# Tuning a nanobody against a bacterial HEPN domain protein

The target was a bacterial HEPN domain-containing protein, possibly a single domain of a longer chain. Its binding site was a mostly helical surface where hydrophobic side chains lay among charged ones.

Target sequence: MKTKSEHISFWVEQSIDDWKAVHTLFNGKNYLQSLFFAHLVVEKLCKSVWIKYNTENVPPRTHNLVFLLSSTPIKLAEEKSEFLLTLNRFQLEGRYPDYLTKIQNICTEEFASSIINSTNELRIWLLENLQ

Starting nanobody (VHH) sequence: DVQLVESGGGLVQPGGSLRLSCAASGFTDREVILGWFRQAPGKEREFIGAIFLLLNVTYYAVSEKGRFTISRDNSKNTLYLQMNSLRPEDTAVYYCAAIFLVSDRNPDGLEEYWGQGTLVTVSS

A model of the two together, with the target as the first chain:
């Protein structure tokens, strides 16, 4: 039987694997795909935080980052909330071709790098909230 | 209503400079990319550079050779494109665009707004 701490660690460990994928894809010039994994990193950390502050150990099956944190006592500064909403746009699963084409066009190296840097700041902040 | 109005285009000699302005109004959102594009006769629209307002990050197309600088007014309502060392190949219609990354009205696409463009002609 897994403890709450083991459930949290599962999602954190999965986020570490996704964080490696962010860098691999960025270095391979797959910028949109890199940002998809950046979204997954934060989603999994938000799920870890959700488990910490809720009695259940199975987090909601959602990709909505703000929704996940809304069920916790964590206070989001407006800038962090706005960034979470931005990052949600890189959840690519189930998106139609028109969306993918348009969002691909904005994902230059410099744009992707800026998103990844801010994702790392958010990632570190979420990890701190788990301690 | 989102409105984008470019100005500052005109005729300029090779080697000259020109500063384009884009009055951007009708929104307070910060999850917005404000960018400059151009379209030369018979060519596809070309990205020049942009500012991502949320992160205050300015970035340029890979092909940009450092002659152009994007800046924004302290009032946060005007985007500028400073063009230096202009060449005849820079002759194009220059467009300002706002691309909203967060929109409940278009969950399957990005919300985009475009200005009418301003013509820049570089000729001796």
């Amino acid at each position: 039987m897994k403890t709450k701490s083991e459930h949290i660690s599962f999602w954190v460990e999965q986020s570490i694997d996704d964080w490696k994928a962010v860098h691999t894809l960025f270095n391979g010039k797959n910028y949109l795909q890199s940002l998809f994994f950046a979204h997954l990193v934060v989603e999994k950390l938000c799920k870890s935080v959700w488990i910490k502050y809720n009695t259940e150990n199975v987090p909601p099956r959602t990709h909505n980052l703000v929704f996940l944190l809304s069920s916790t006592p964590i206070k989001l500064a407006e800038e962090k909330s706005e960034f979470l909403l931005t990052l949600n746009r890189f959840q690519l699963e189930g998106r139609y071709p028109d969306y993918l084409t348009k969002i691909q066009n904005i994902c230059t190296e410099e744009f992707a790098s800026s998103i990844i840097n801010s994702t790392n700041e958010l990632r570190i902040w979420l990890l701190e909230n788990l301690q | 209503d989102v409105q984008l109005v470019e100005s500052g285009g005109g005729l300029v000699q090779p080697g000259g400079s020109l500063r384009l302005s884009c009055a951007a109004s009708g929104f307070t959102d910060r999850e917005v990319i404000l960018g400059w594009f151009r379209q030369a006769p018979g060519k596809e629209r070309e990205f020049i550079g942009a500012i991502f307002l949320l992160l205050n990050v300015t970035y340029y197309a890979v092909s940009e050779k450092g002659r152009f600088t994007i800046s924004r007014d302290n009032s946060k309502n005007t985007l500028y494109l400073q063009m230096n060392s202009l060449r005849p190949e820079d002759t194009a219609v220059y467009y300002c665009a706002a691309i909203f990354l967060v929109s409940d009205r278009n969950p399957d696409g990005l919300e985009e707004y475009w200005g009418q463009g301003t013509l820049v002609t570089v000729s001796s």

All structures were predicted, and every effect on binding was judged from a model's assessment of the interface rather than measured. Residues are numbered sequentially along each chain, not by an antibody scheme.

At the start, the binder's CDR1 loop lay beside target Glu82, CDR2 covered a patch around target Phe83, Phe111 and Ile115, and CDR3 reached target Arg89 and Lys102.

## 1. Phe52 to Asn

In CDR2, the binder's Phe52 packed against target Thr86, Phe111 and Ile115. With Asn there, the candidate ranked far lower than the starting design, which remained the running best. The model could no longer place the binder with confidence, probably because a small polar amide could not replace an aromatic ring on this hydrophobic patch.

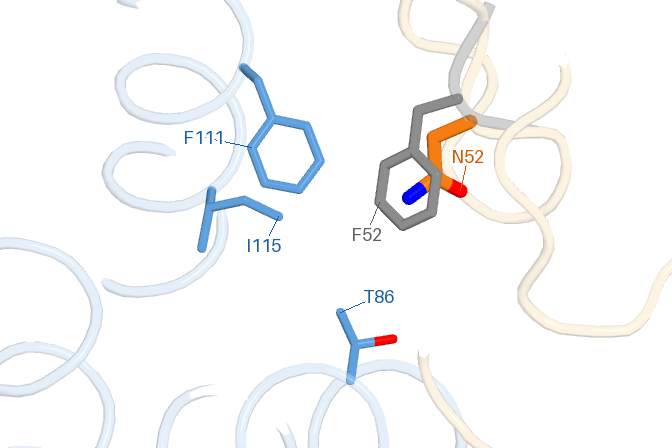
Binder Phe52 (gray) to Asn (orange), with target Thr86, Phe111 and Ile115 in blue. Each close-up shows one of several predicted models, with close polar atoms joined by dashes; only those that persist from model to model count as bonds in the text.

## 2. Ser103 to Thr

The binder's Ser103, in CDR3, had no consistent contact with the target. Mutating it to Thr left predicted binding about the same, and Ser stayed. Thr found no steady partner either, so its extra methyl group apparently added nothing.

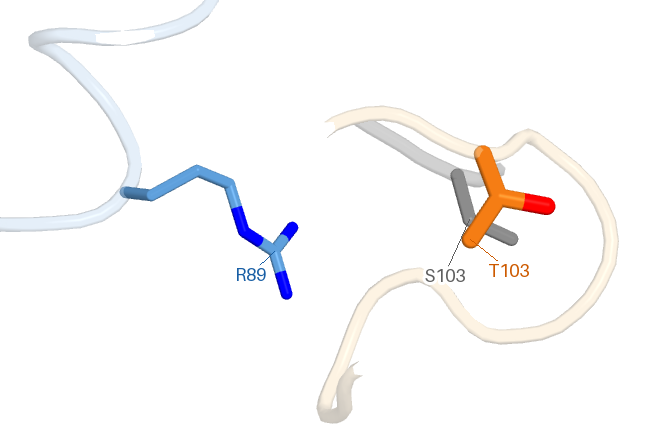
Binder Ser103 to Thr, shown with target Arg89.

## 3. Arg30 to Gln

Arg30 in the binder's CDR1 formed a salt bridge with target Glu82. Its mutation to Gln was computed to be unfavorable and was dropped. Gln only grazed Glu82. The positive charge may have helped offset the binder's acidic Asp29 and Glu31 on either side.

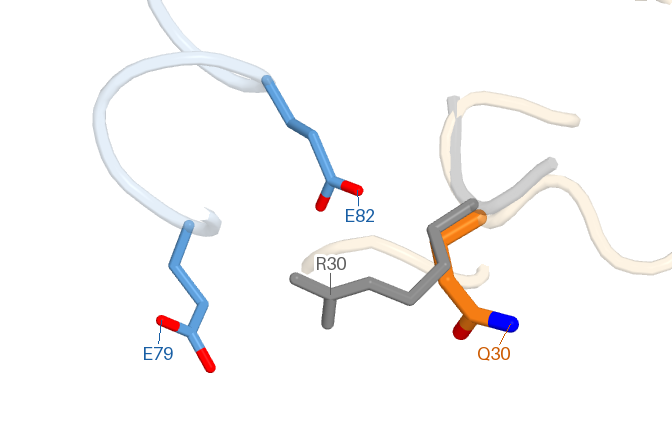
Binder Arg30 to Gln, near target Glu79 and Glu82.

## 4. Glu31 to Asn

The binder's Glu31 rested against target Glu82, bringing negative charges close together. With Asn, predicted binding was stronger, and this candidate became the running best. Asn31 hydrogen-bonded to target Thr86 and the backbone of Glu82. The gain likely came from exchanging repulsion for a neutral amide that can both donate and accept hydrogen bonds.

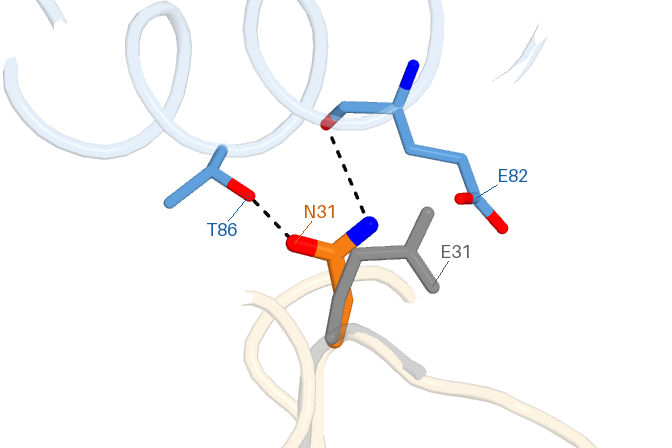
Binder Glu31 to Asn, beside target Glu82 and Thr86.

## 5. Val57 to Ile and Val102 to Gly

The binder's Val57, in CDR2, touched target Ser114, while its Val102, in CDR3, lay against target Leu85. The pair of mutations ranked higher, and both entered the running best.

The longer Ile57 reached target Phe111 as well as Ser114, whereas Gly102 hardly met Leu85. Binder Tyr59 gained a hydrogen bond to the backbone of target Ile106, and binder Leu101 traded its backbone hydrogen bond to target Arg89 for packing against Thr86. Fuller packing or a more flexible loop could have helped, but this candidate could not separate them.

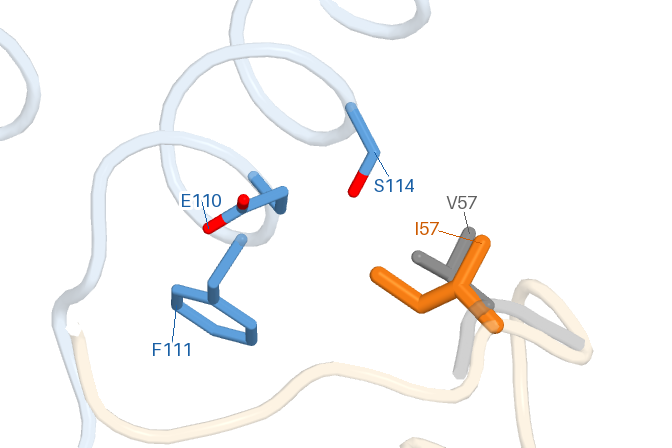
Binder Val57 to Ile, with target Glu110, Phe111 and Ser114.

## 6. Gly102 to Val

This mutation restored Val where the binder's Gly102 had just brushed target Leu85, leaving Ile57 in place. It was predicted to destabilize the complex, so Gly was kept. The Leu85 packing and the bond from binder Leu101 to target Arg89 returned, but binder Tyr59 lost its hydrogen bond and Leu101 left target Thr86. Gly102 therefore mattered alongside Ile57, perhaps by letting the binder settle into a better overall fit.

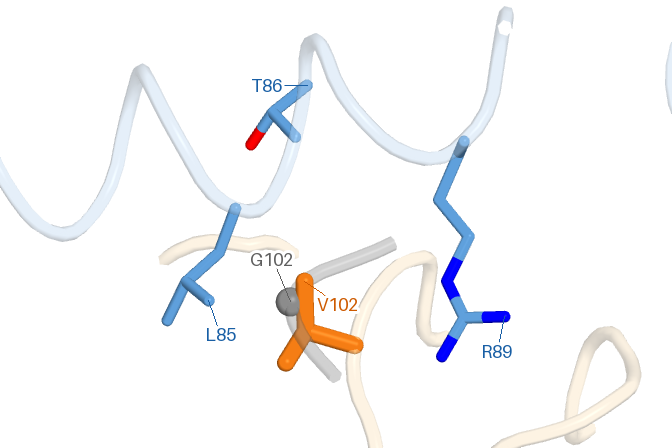
Binder Gly102 to Val, with target Leu85, Thr86 and Arg89.

## 7. Phe52 to His

The binder's Phe52, still against target Thr86, Phe111 and Ile115, was next mutated to His. Predicted binding was much weaker, and Phe stayed. His retained only the Phe111 contact, and binder Leu54 and Leu55 lost their packing against target Phe83 and Ser114, respectively. Together with the Asn result, this suggested that the position needed hydrophobic bulk, which a smaller, polar ring did not supply.

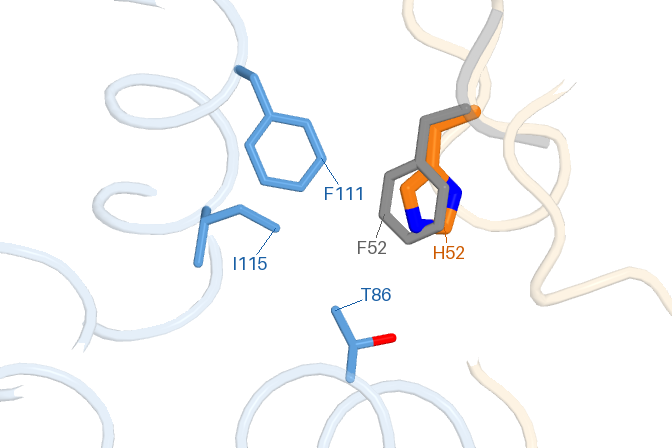
Binder Phe52 to His, facing target Thr86, Phe111 and Ile115.

## 8. Gly109 to Ala

In the binder's CDR3, Gly109 made a backbone hydrogen bond to target Arg89. The Ala candidate ranked about level with the running best and was not adopted. Ala kept that bond, which needs no particular side chain. Elsewhere, binder Arg30 lost its salt bridge with no evident net cost.

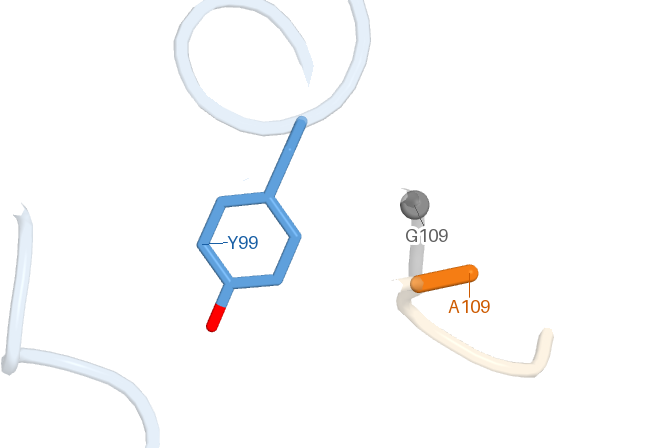
Binder Gly109 to Ala, shown with target Tyr99.

## 9. Phe100 to Val and Glu111 to Leu

The binder's Phe100 only skimmed target Arg89, and its Glu111 had no regular partner on the target. Together, these CDR3 mutations were computed to be roughly neutral, and neither was kept. Val100 likewise skimmed Arg89 and Leu111 made no lasting contact, so both positions were probably peripheral to the interface.

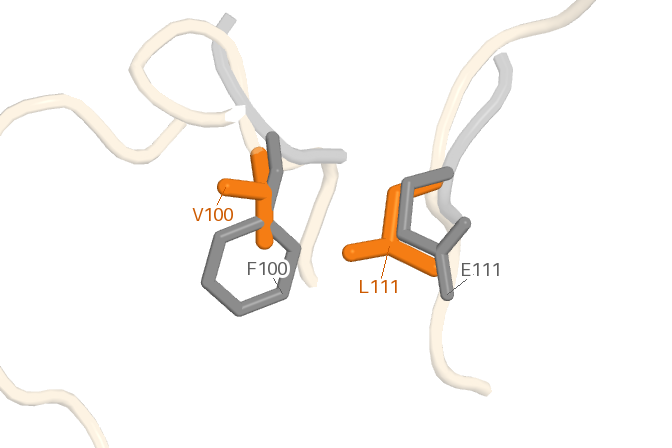
Binder Phe100 to Val and Glu111 to Leu, with no target residue close enough to draw.

## 10. Tyr59 to Leu and Asp104 to Thr

Binder Tyr59 lay against target Thr108, Glu110 and Phe111 and hydrogen-bonded to the Ile106 backbone; binder Asp104, in CDR3, had no stable contact. The double mutation ranked lower and was discarded. Leu59 touched Ile106 and Thr108 without the hydrogen bond, and binder Phe52 lost contact with target Ile115. Thr104 scarcely reached target Leu85 and Arg89. Losing Tyr seemed the likelier cause, though this pairing could not establish it.

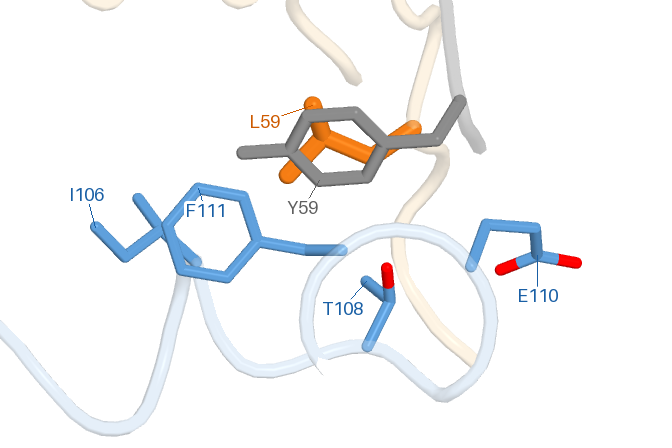
Binder Tyr59 to Leu, with target Ile106, Thr108, Glu110 and Phe111.

## 11. Tyr59 to Leu and Asp104 to Asn

Leu again replaced the binder's Tyr59 beside target Ile106 and Phe111, while the unengaged Asp104 became Asn. Predicted binding was weaker, leaving the running best unchanged. Leu59 made the same reduced contacts, and Asn104 lightly touched target Arg89. The shared Leu was the natural suspect, but both candidates had also removed the charge at position 104.

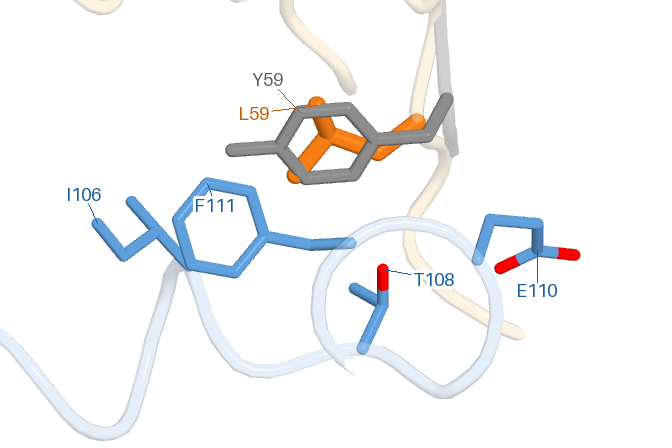
Binder Tyr59 to Leu in this candidate, beside target Ile106, Thr108, Glu110 and Phe111.

## 12. Ser103 to Asp and Glu112 to Arg

In the running best, binder Ser103 made a backbone hydrogen bond to target Arg89, and binder Glu112 packed and formed a salt bridge with target Lys102. Mutating both made little difference to predicted binding, and neither change was carried forward. Asp103 only brushed target Leu85 and Arg89, while Arg112 stayed against Lys102 without the salt bridge. The contacts did not explain why these losses were tolerated.

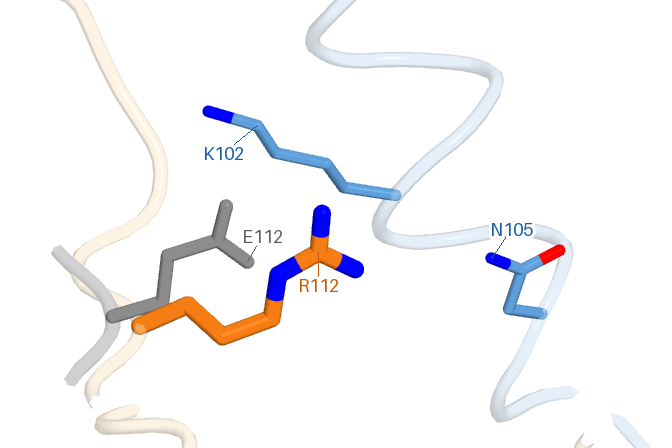
Binder Glu112 to Arg, near target Lys102 and Asn105.

## 13. Asp29 to Ser

Asp29 in the binder's CDR1 made no persistent contact with the target. Ser was predicted to stabilize the complex, and it joined the running best. Ser29 barely reached target Glu82, but binder Asn31 gained a further hydrogen bond to that residue. Binder Arg30 lost its salt bridge, and binder Gly109 its bond to target Arg89. As at position 31, removing a negative charge near Glu82 plausibly eased repulsion, which can act without direct contact.

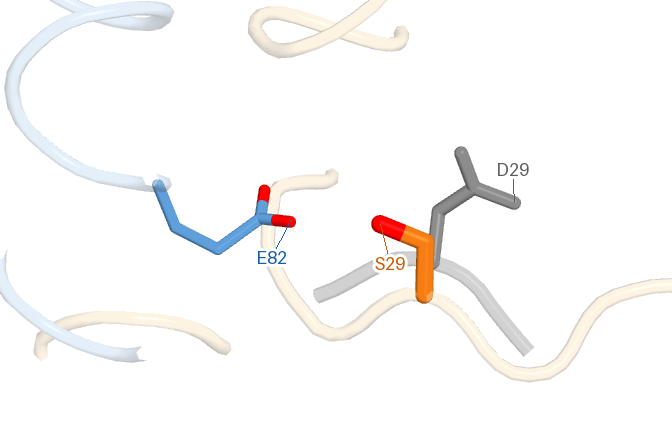
Binder Asp29 to Ser, near target Glu82.

## 14. Tyr59 to Leu

This time the only residue mutated was binder Tyr59, still bonded to the backbone of target Ile106 and packed against Thr108, Glu110 and Phe111. The candidate ranked lower, and Tyr was retained. Leu touched Ile106, Thr108 and Phe111 but made no hydrogen bond, and binder Ile33, Phe52 and Leu55 each lost some packing. This mutation thus carried a predicted cost of its own, probably because Tyr's ring and hydroxyl helped seat the surrounding interface.

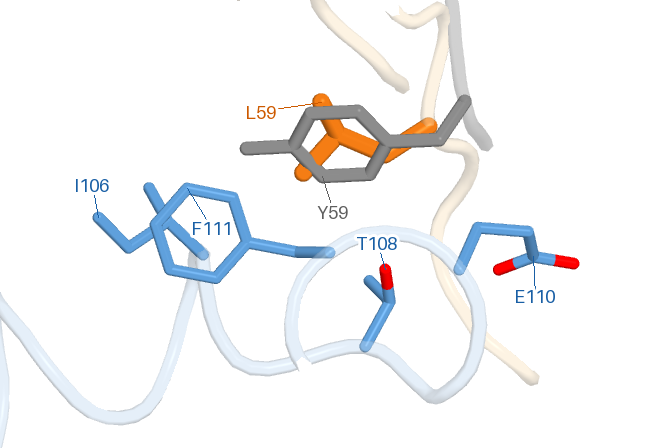
Binder Tyr59 to Leu alone, with target Ile106, Thr108, Glu110 and Phe111.

## 15. Asp104 to Glu

By now the binder's Asp104 formed a salt bridge with target Arg89. Lengthening it to Glu left the ranking essentially unchanged, so Asp stayed. Glu lost the bridge and only grazed target Leu85, suggesting that this ion pair contributed little.

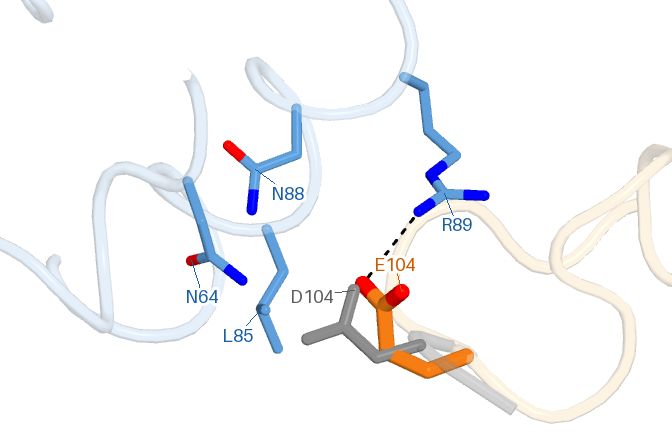
Binder Asp104 to Glu, with target Asn64, Leu85, Asn88 and Arg89.

## The final design

Candidate 13 was the overall best and ranked far higher than the start. It carried Asp29 to Ser, Glu31 to Asn, Val57 to Ile and Val102 to Gly.

Final sequence: DVQLVESGGGLVQPGGSLRLSCAASGFTSRNVILGWFRQAPGKEREFIGAIFLLLNITYYAVSEKGRFTISRDNSKNTLYLQMNSLRPEDTAVYYCAAIFLGSDRNPDGLEEYWGQGTLVTVSS

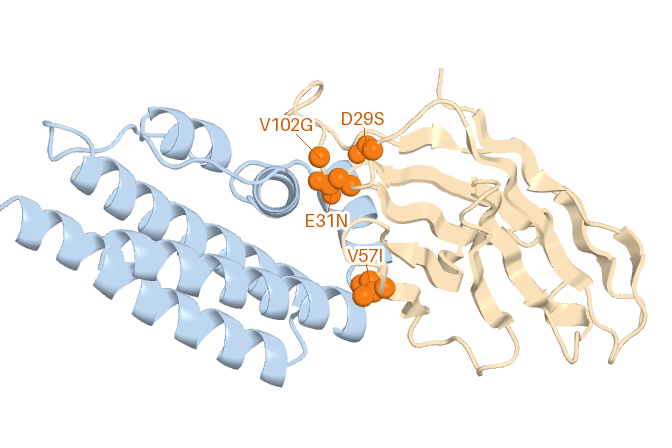
The final complex, with the target in pale blue, the binder in pale orange and the side chains that differ from the start as orange spheres.

## What this target wants from a binder

The predictions favored aromatic residues in CDR2 over the patch around target Phe111: a hydrophobic Phe at binder position 52, and a Tyr at 59 that could also hydrogen-bond to the target backbone. Binder Leu54, Leu55 and Ile57 extended this packing, although the benefit of Ile57 alone was not established.

Near target Glu82, they favored neutral polar residues, Ser at binder position 29 and Asn at 31. Arg was preferred to Gln at 30 in the original acidic loop, though the final design lacked its salt bridge. In CDR3, Gly was preferred to Val at 102, while the salt bridges to target Arg89 and Lys102 each appeared dispensable.

By these predictions, a binder should avoid polar replacements for Phe52, Leu in place of Tyr59, Val at 102, and acidic side chains close to target Glu82.